Fitting an antibody Fv to an HPt domain

A binder for this site on an HPt domain-containing protein from Desulfovibrionaceae faced a problem of mixed chemistry. Exposed leucines and phenylalanines lay among acidic side chains on a largely helical surface, and covering the former risked taking water from the latter without supplying new partners. All structures and outcomes here were computed predictions, untested by experiment.

Target sequence: MLRDISRRYFADEFELNEPDVEELIQEALTTLAKGIEKLEQCFDQGHEAAELKEIAHALKGNLLNMGLPDQAQKALDVEDELEQDRELARSHFLALKRELENF

Starting Fv: VH: QVQLVQSGAEVKKPGASVKVSCRASGYTINHYHYSWVRQAPGQGLEWMGWINVMFGETDYSQKLQGRVTMTTDTSTNTVYMELRTLQSDDTAVYYCARTVFLYSGLSPSPAFQVWGQGTTVTVSS VL: DVVMTQSPLSLPVTLGQPASISCRSSQSLVDINGNNTLNWFQQGPGQSPRRLIYKASIRYSGVPDRFSGSGSGTDFTLKISRVEAEDVGVYYCMQSLTTRATFGGGTKVEIK

Co-folded model of the target and the binder:
Amino acid sequence: MLRDISRRYFADEFELNEPDVEELIQEALTTLAKGIEKLEQCFDQGHEAAELKEIAHALKGNLLNMGLPDQAQKALDVEDELEQDRELARSHFLALKRELENF
Amino acid sequence: QVQLVQSGAEVKKPGASVKVSCRASGYTINHYHYSWVRQAPGQGLEWMGWINVMFGETDYSQKLQGRVTMTTDTSTNTVYMELRTLQSDDTAVYYCARTVFLYSGLSPSPAFQVWGQGTTVTVSS
Amino acid sequence: DVVMTQSPLSLPVTLGQPASISCRSSQSLVDINGNNTLNWFQQGPGQSPRRLIYKASIRYSGVPDRFSGSGSGTDFTLKISRVEAEDVGVYYCMQSLTTRATFGGGTKVEIK
């Protein structure tokens, strides 16, 4: 599961004991949830592609920092699609959001 | 086991360029950021920039913007830093460092986990 | 960019005695999660820097407990409770509030 992948990444990369790893995971999840909520709100409110791209770009960075490169790539795909096909970008974002809800 | 091994010392004249390599062993570079940090003789550490290997994204210090380029070669598991238009005050030890970001968020914080041994670059006329 | 100021620049210490190093930032280092994004590094003579402390006060694994960090906002301190010969070197603070890290000027700890 994604949580186990991220836990192992934090433990391995920072050489931390389990309470510190769990703290980092909870901080990461909180930050991720805020970014997802913000992007969804901005989609719903019809904000400009440039603003949506900034949020998607930040989500990409957050996911990579959690040791989730496959999910980071999906966020990059959303970022790249926003100028060409906003509805496709939104569809891919919602799929990514569902994938992350199983965290 | 996990190491970053940098290329050897270089002596350059003002106006030249230098390209320093940083080869990873014990793992592959693909999913990491790499920072370059330099240290002039008797001086402190100065962050130069970072590169994300997977996406090719870079960010450079304002002081060096326009003179520095960071690149990667995943086939040789190596990251590079090139500094152009060298001046005497570019004389320094140049370090590469594997970088992860600790505080996930819209403004993630770098942590430098693994450092190369350093490469001395001397710029003299 | 965030300016980091360390003091003192040089700190001669008698073996077994405490050492204290100050670091000040030009702006608050508190991130959106309320953490202080201040790090400490140690660089022994002729060596690459190594990480000591993150979030102002949390030691990395393998760092002796004689090292402790404190402070918040803009003012931070690294303490060595009992300096040992192996602690000789230059200590740097570094802000990591953004991906554009900046370092303090360093504090050279040496045995007198």

Numbering runs sequentially along each chain, without an antibody scheme. Binder residues are marked heavy or light; all others belong to the target.

At the start, heavy F55 in CDR-H2 rested against K60, L64, A72, Q73 and L76, while heavy V100 and L102 in CDR-H3 covered target F14. Salt bridges joined heavy E57 to K60, heavy R98 to E13, light R51 to E15 and light K55 to E27. Each design was compared with its parent, the best sequence up to that point.

The first design combined heavy F55L with light Y60L, and predicted affinity fell. No reliable pose emerged. Leucine may have been too small to span the patch around L64 and L76, although the loss of the CDR-L2 tyrosine, which had grazed F14, could also have contributed.

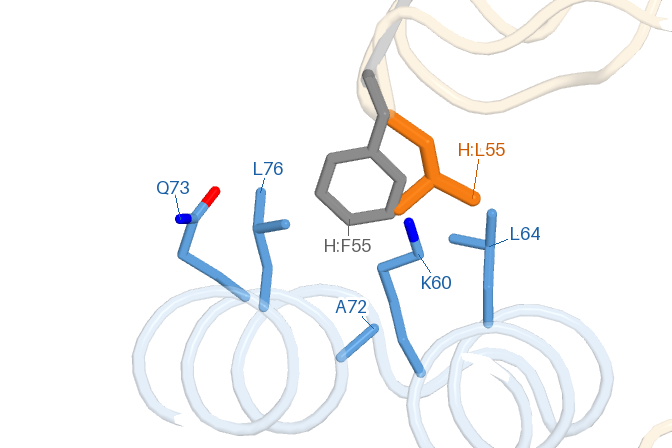
Heavy F55L overlaid on the parent's pose near K60, L64 and L76, with the old side chain gray, the new orange and target residues blue. Only one of the repeated predictions is pictured each time, with dashes for its possible hydrogen bonds; a bond that most other predictions lack is treated as absent in the text.

With heavy G105F, light Y54N and light I58L, computed binding went down. The CDR-H3 glycine had brushed T31 and N62, where a ring might not fit. Framework residue light Y54 had covered L16, a job less suited to asparagine, while light I58 had only skimmed D20. The variant's placement was too uncertain to confirm either explanation.

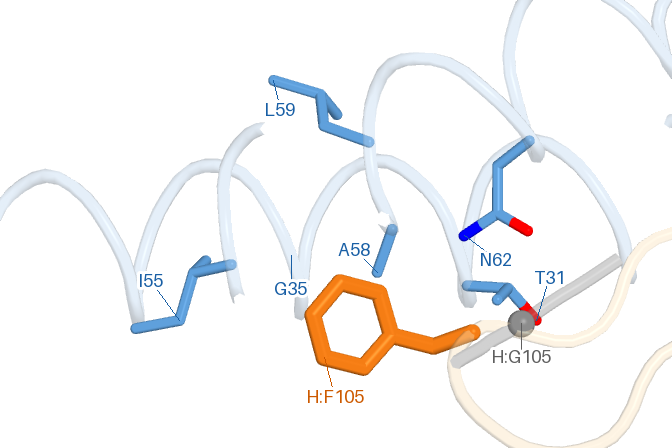
Heavy G105F beside target T31, I55, A58 and N62.

Heavy L102I and A111V came next, and predicted affinity rose. Isoleucine kept the contact with F14 and also reached L24, while valine pressed against F14 where alanine had scarcely reached it. These branched CDR-H3 side chains probably enclosed the hydrophobic patch more snugly, though their shares could not be separated. Both were carried forward.

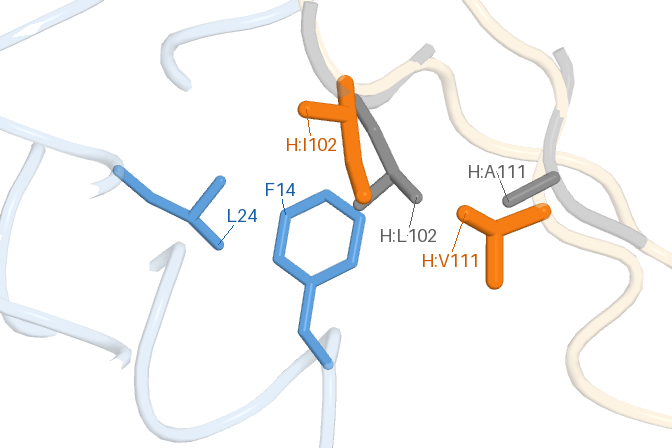
Heavy L102I and A111V with target F14 and L24.

The predicted effect of heavy Y103W with heavy Q113D was strongly negative. In the parent, the tyrosine lay against T31 and N62, and the glutamine hydrogen-bonded to the backbone and side chain of E13. The new contacts could not be assigned, but tryptophan may have crowded the helices, and aspartate would have offered E13 a like charge in place of a donor.

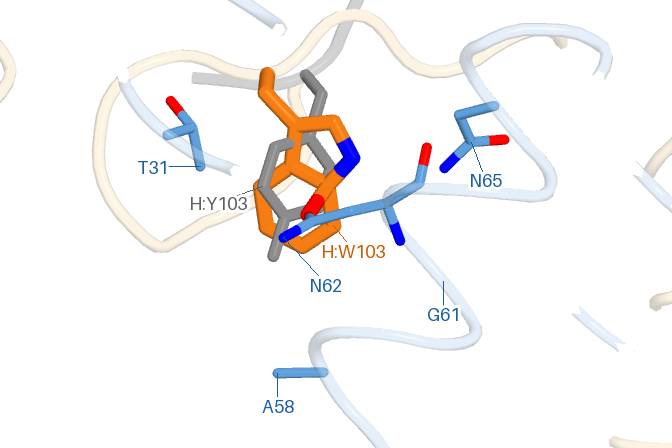
Heavy Y103W near target T31, A58, G61 and N62.

Heavy H33Q and P110I sent computed binding sharply up. Direct contacts did not explain this: the CDR-H1 histidine had only grazed L64 and N65, and neither the proline nor either new residue held a steady contact. Elsewhere, heavy V100 gained packing against N65, heavy Y103 against A58 and heavy L106 against E54, while heavy Q113 lost its bond to the E13 side chain. The pair may have let CDR-H3 settle differently, since proline restricts the backbone. This design became the parent.

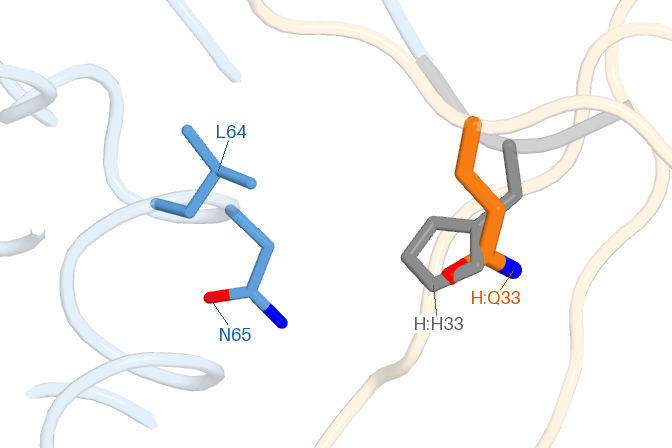
Heavy H33Q with target L64 and N65.

Heavy F55Y with light R59T was far inferior by the score. Tyrosine kept K60 and L76 but lost L64 and A72, and nearby, heavy M54 left P69 and heavy E57 lost its salt bridge. The light-chain threonine brushed L16 and N17 just as arginine had. That pointed, without proof, to a hydroxyl poorly accommodated on a mostly nonpolar patch.

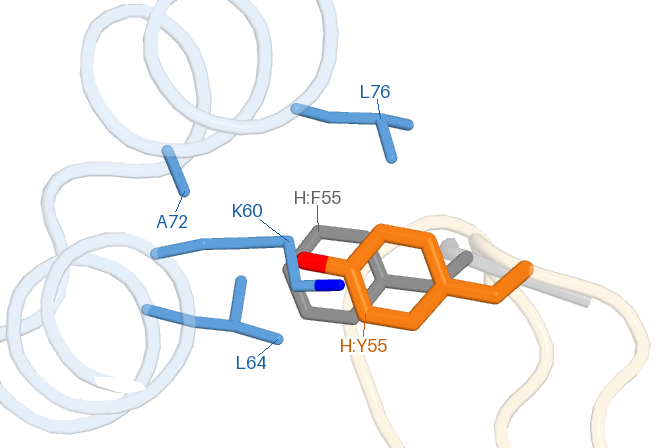
Heavy F55Y among target K60, L64, A72 and L76.

After heavy E57Y, heavy R98H and light Y60S, predicted affinity fell steeply, and the complex could not be placed with confidence. The edits removed the charged partners of K60 and E13, along with a ring that by now rested on L16. Histidine, shorter than arginine and mostly neutral, was unlikely to sustain the bridge to E13, but any of these losses could have mattered.

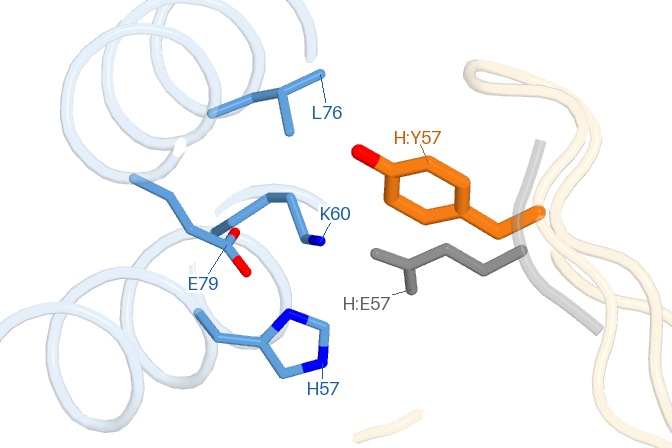
Heavy E57Y near target H57, K60, L76 and E79.

The next design carried heavy Y32R, heavy F55W and light I58M, and the modelled interface deteriorated. In CDR-H1, arginine exchanged the tyrosine's hold on E13 for contacts with Y9 and a salt bridge to D12. Tryptophan kept the phenylalanine's partners and hydrogen-bonded to Q73, while methionine left D20 and barely reached E23. The pose shifted, separating heavy E57 from K60 and heavy I102 from F14. The new bonds apparently did not repay those losses.

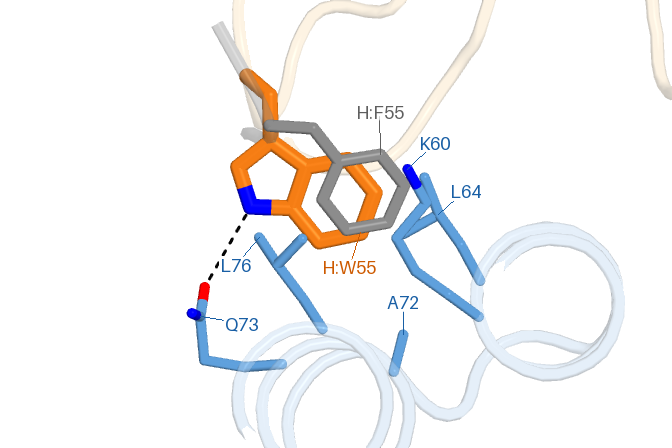
Heavy F55W with target K60, L64, A72, Q73 and L76.

Computed binding went far down with heavy Y103Q and light Y54W. Heavy Y103 had lain over A58, G61 and N62, where small residues leave room for a flat ring; glutamine touched T31 and N62 instead. The tryptophan added L24 to its contact with L16, but heavy L106 came away from E54 and I55, and heavy Y32 lost its bond to E13. A loosened CDR-H3 may have outweighed the extra light-chain packing.

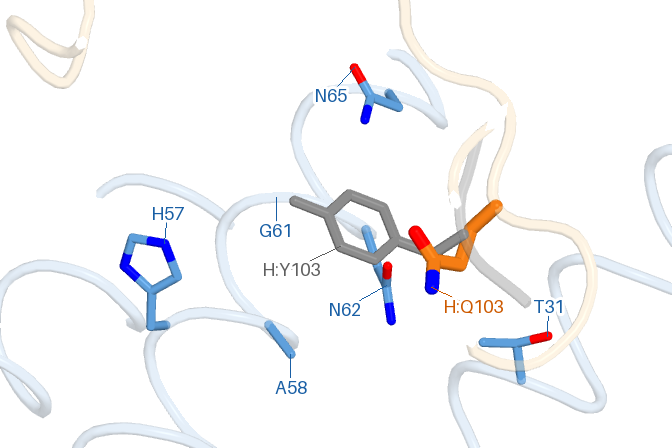
Heavy Y103Q beside target T31, A58, G61 and N62.

Heavy F101L, heavy L106Q and light K55I had a large negative predicted effect and left no trustworthy pose. Isoleucine could not replace the lysine's salt bridge to E27, and glutamine put a polar group where leucine had met E54 and I55. Heavy F101 had bonded to N65 through its backbone, so the cost of changing its side chain was harder to judge.

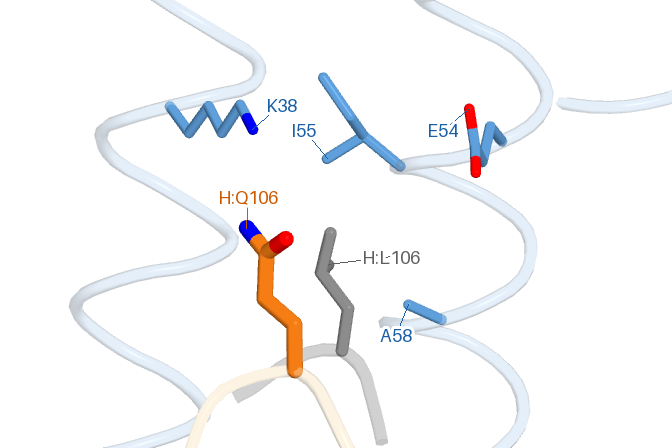
Heavy L106Q near target K38, E54, I55 and A58.

The reversion heavy I102L, together with light I32S, left predicted affinity essentially unchanged. Leucine retained F14 and N65 and added F10, while the CDR-L1 position made no lasting contact in either form. The patch seemed to accept either aliphatic isomer, and the parent was kept.

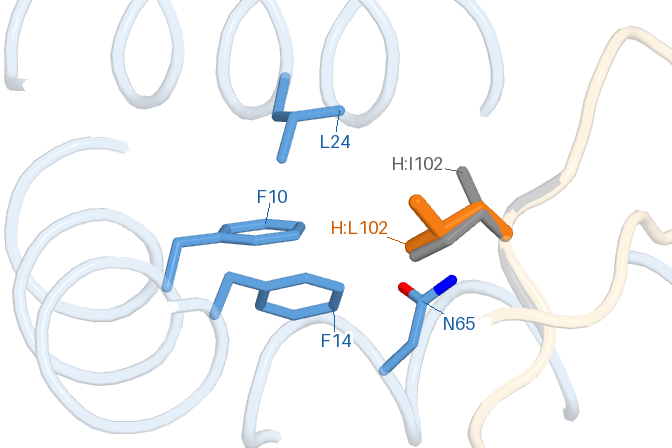
Heavy I102L with target F10, F14, L24 and N65.

When heavy Y32R was paired with light Y60V, the modelled interface deteriorated badly. Arginine now formed a salt bridge with E13 and also engaged Y9. Valine, however, sat on E15 rather than L16, light R51 lost its bridge to E15, and light I58 left D20. One plausible reading was that the new ion pair could not compensate for a disturbed light-chain edge.

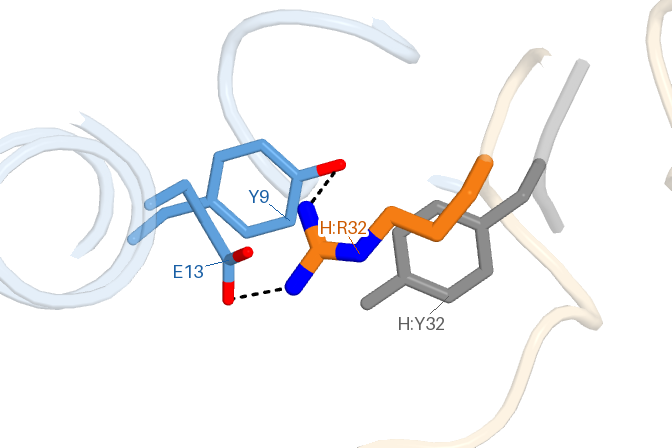
Heavy Y32R beside target Y9 and E13.

A design with heavy F55M, heavy S104N and light Y60M proved greatly inferior by the score. Flexible methionines replaced the rings that had covered the L64 patch and L16, whereas the serine had only skimmed T31. Loss of rigid aromatic packing was a reasonable suspect, though there was no dependable pose to inspect.

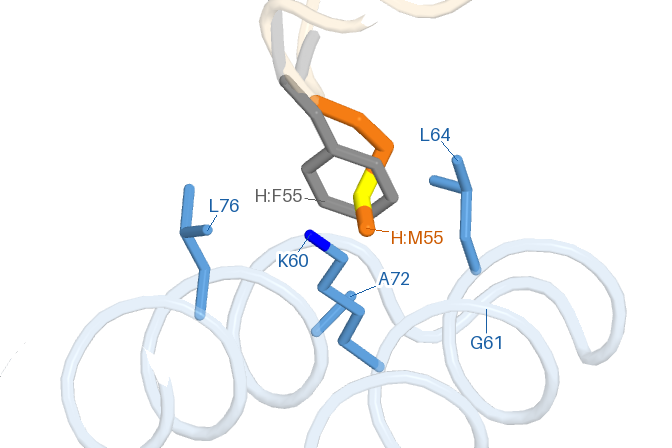
Heavy F55M overlaid on the parent's pose near target K60, L64, A72 and L76.

Predicted affinity fell a long way with heavy Y103N and L106I. Asparagine gave up the surface at A58, G61 and N62 for a glancing contact with E27, and isoleucine made no stable contact where leucine had met E54 and I55. Heavy Y32 and Q113 also lost hydrogen bonds to target E13, suggesting that the disturbance spread across the interface.

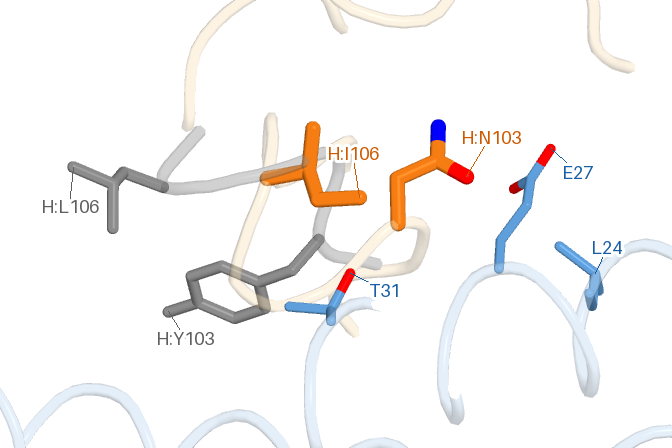
Heavy Y103N and L106I near target L24, E27 and T31, with the parent overlaid on the new pose.

Heavy F55W, this time with light R59K and Y60N, drove computed binding steeply down. Tryptophan again kept the local packing and bonded to Q73. In CDR-L2, lysine made no steady contact, and asparagine gave up L16 and merely brushed N17. Light R51 lost E15, and heavy I102 lost F14, as it had in the earlier design with heavy F55W. The larger ring may have displaced the Fv, but uncovering L16 was just as plausible a cause.

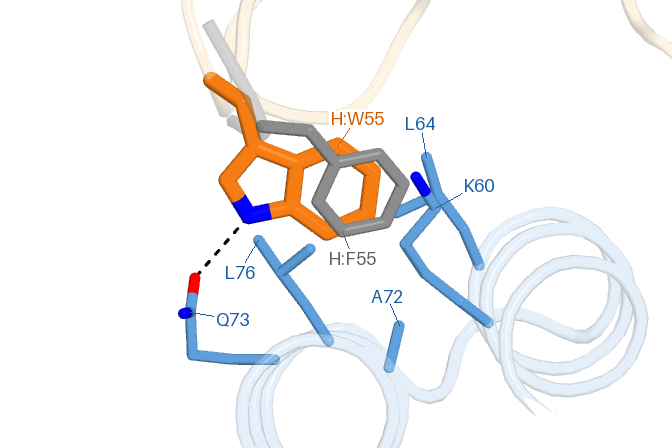
Heavy F55W among target K60, L64, A72, Q73 and L76.

With heavy T99V, light D31N and light I32S, the modelled interface improved. None of these positions steadily touched the target before or after, so the effect was presumably indirect. Heavy Q33 gained a hydrogen bond to N65, heavy Y32 settled against Y9 and heavy Q113 against E13, while heavy M54 left Q73. Subtle loop adjustment, or one less negative charge facing an acidic target, might have been responsible. All three edits were kept.

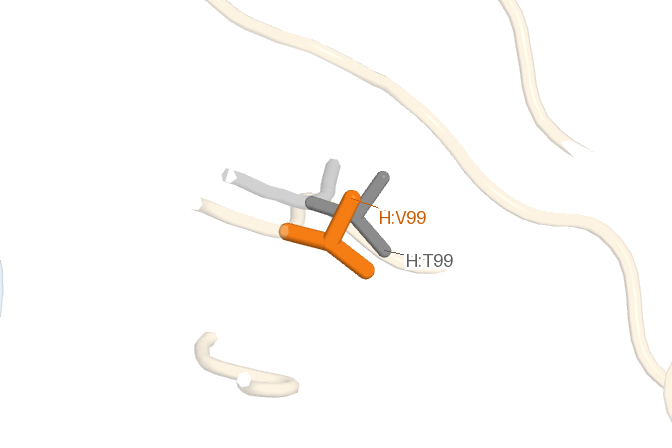
Heavy T99V, with no target residue close enough to be drawn.

That design was the best of the run, far superior to the start by the score and with a confidently predicted interface. It carried heavy H33Q, T99V, L102I, P110I and A111V, and light D31N and I32S.

Final Fv: VH: QVQLVQSGAEVKKPGASVKVSCRASGYTINHYQYSWVRQAPGQGLEWMGWINVMFGETDYSQKLQGRVTMTTDTSTNTVYMELRTLQSDDTAVYYCARVVFIYSGLSPSIVFQVWGQGTTVTVSS VL: DVVMTQSPLSLPVTLGQPASISCRSSQSLVNSNGNNTLNWFQQGPGQSPRRLIYKASIRYSGVPDRFSGSGSGTDFTLKISRVEAEDVGVYYCMQSLTTRATFGGGTKVEIK

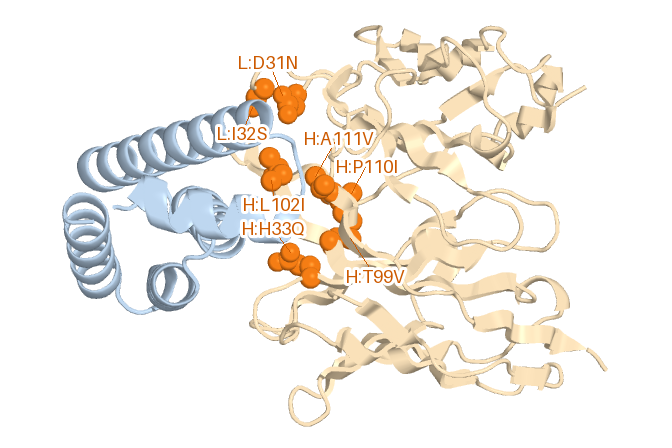
The final complex, with the target pale blue, the binder pale orange and side chains that differ from the start as orange spheres.

Because edits always came in groups, the preferences at single positions remained inferences. The predictions favored phenylalanine at heavy 55 against L64, A72 and L76, tyrosine at heavy 103 over A58, G61 and N62, and leucine at heavy 106 beside I55. They favored aliphatic side chains at heavy 100, 102 and 111 around F14, with either leucine or isoleucine at heavy 102, and tyrosines at light 54 and 60 over L16. Around this packing, the best models kept heavy E57 opposite K60, heavy Y32 and R98 on E13, light R51 on E15 and light K55 on E27.

The changes to avoid, by these predictions, were resizing the contact aromatics, putting polar groups on the nonpolar patches, and giving up established salt bridges, even where a new bond appeared in exchange. The favored route was to preserve those anchors, fill in modestly around F14, and adjust neighbouring loop residues that made little direct contact with the target.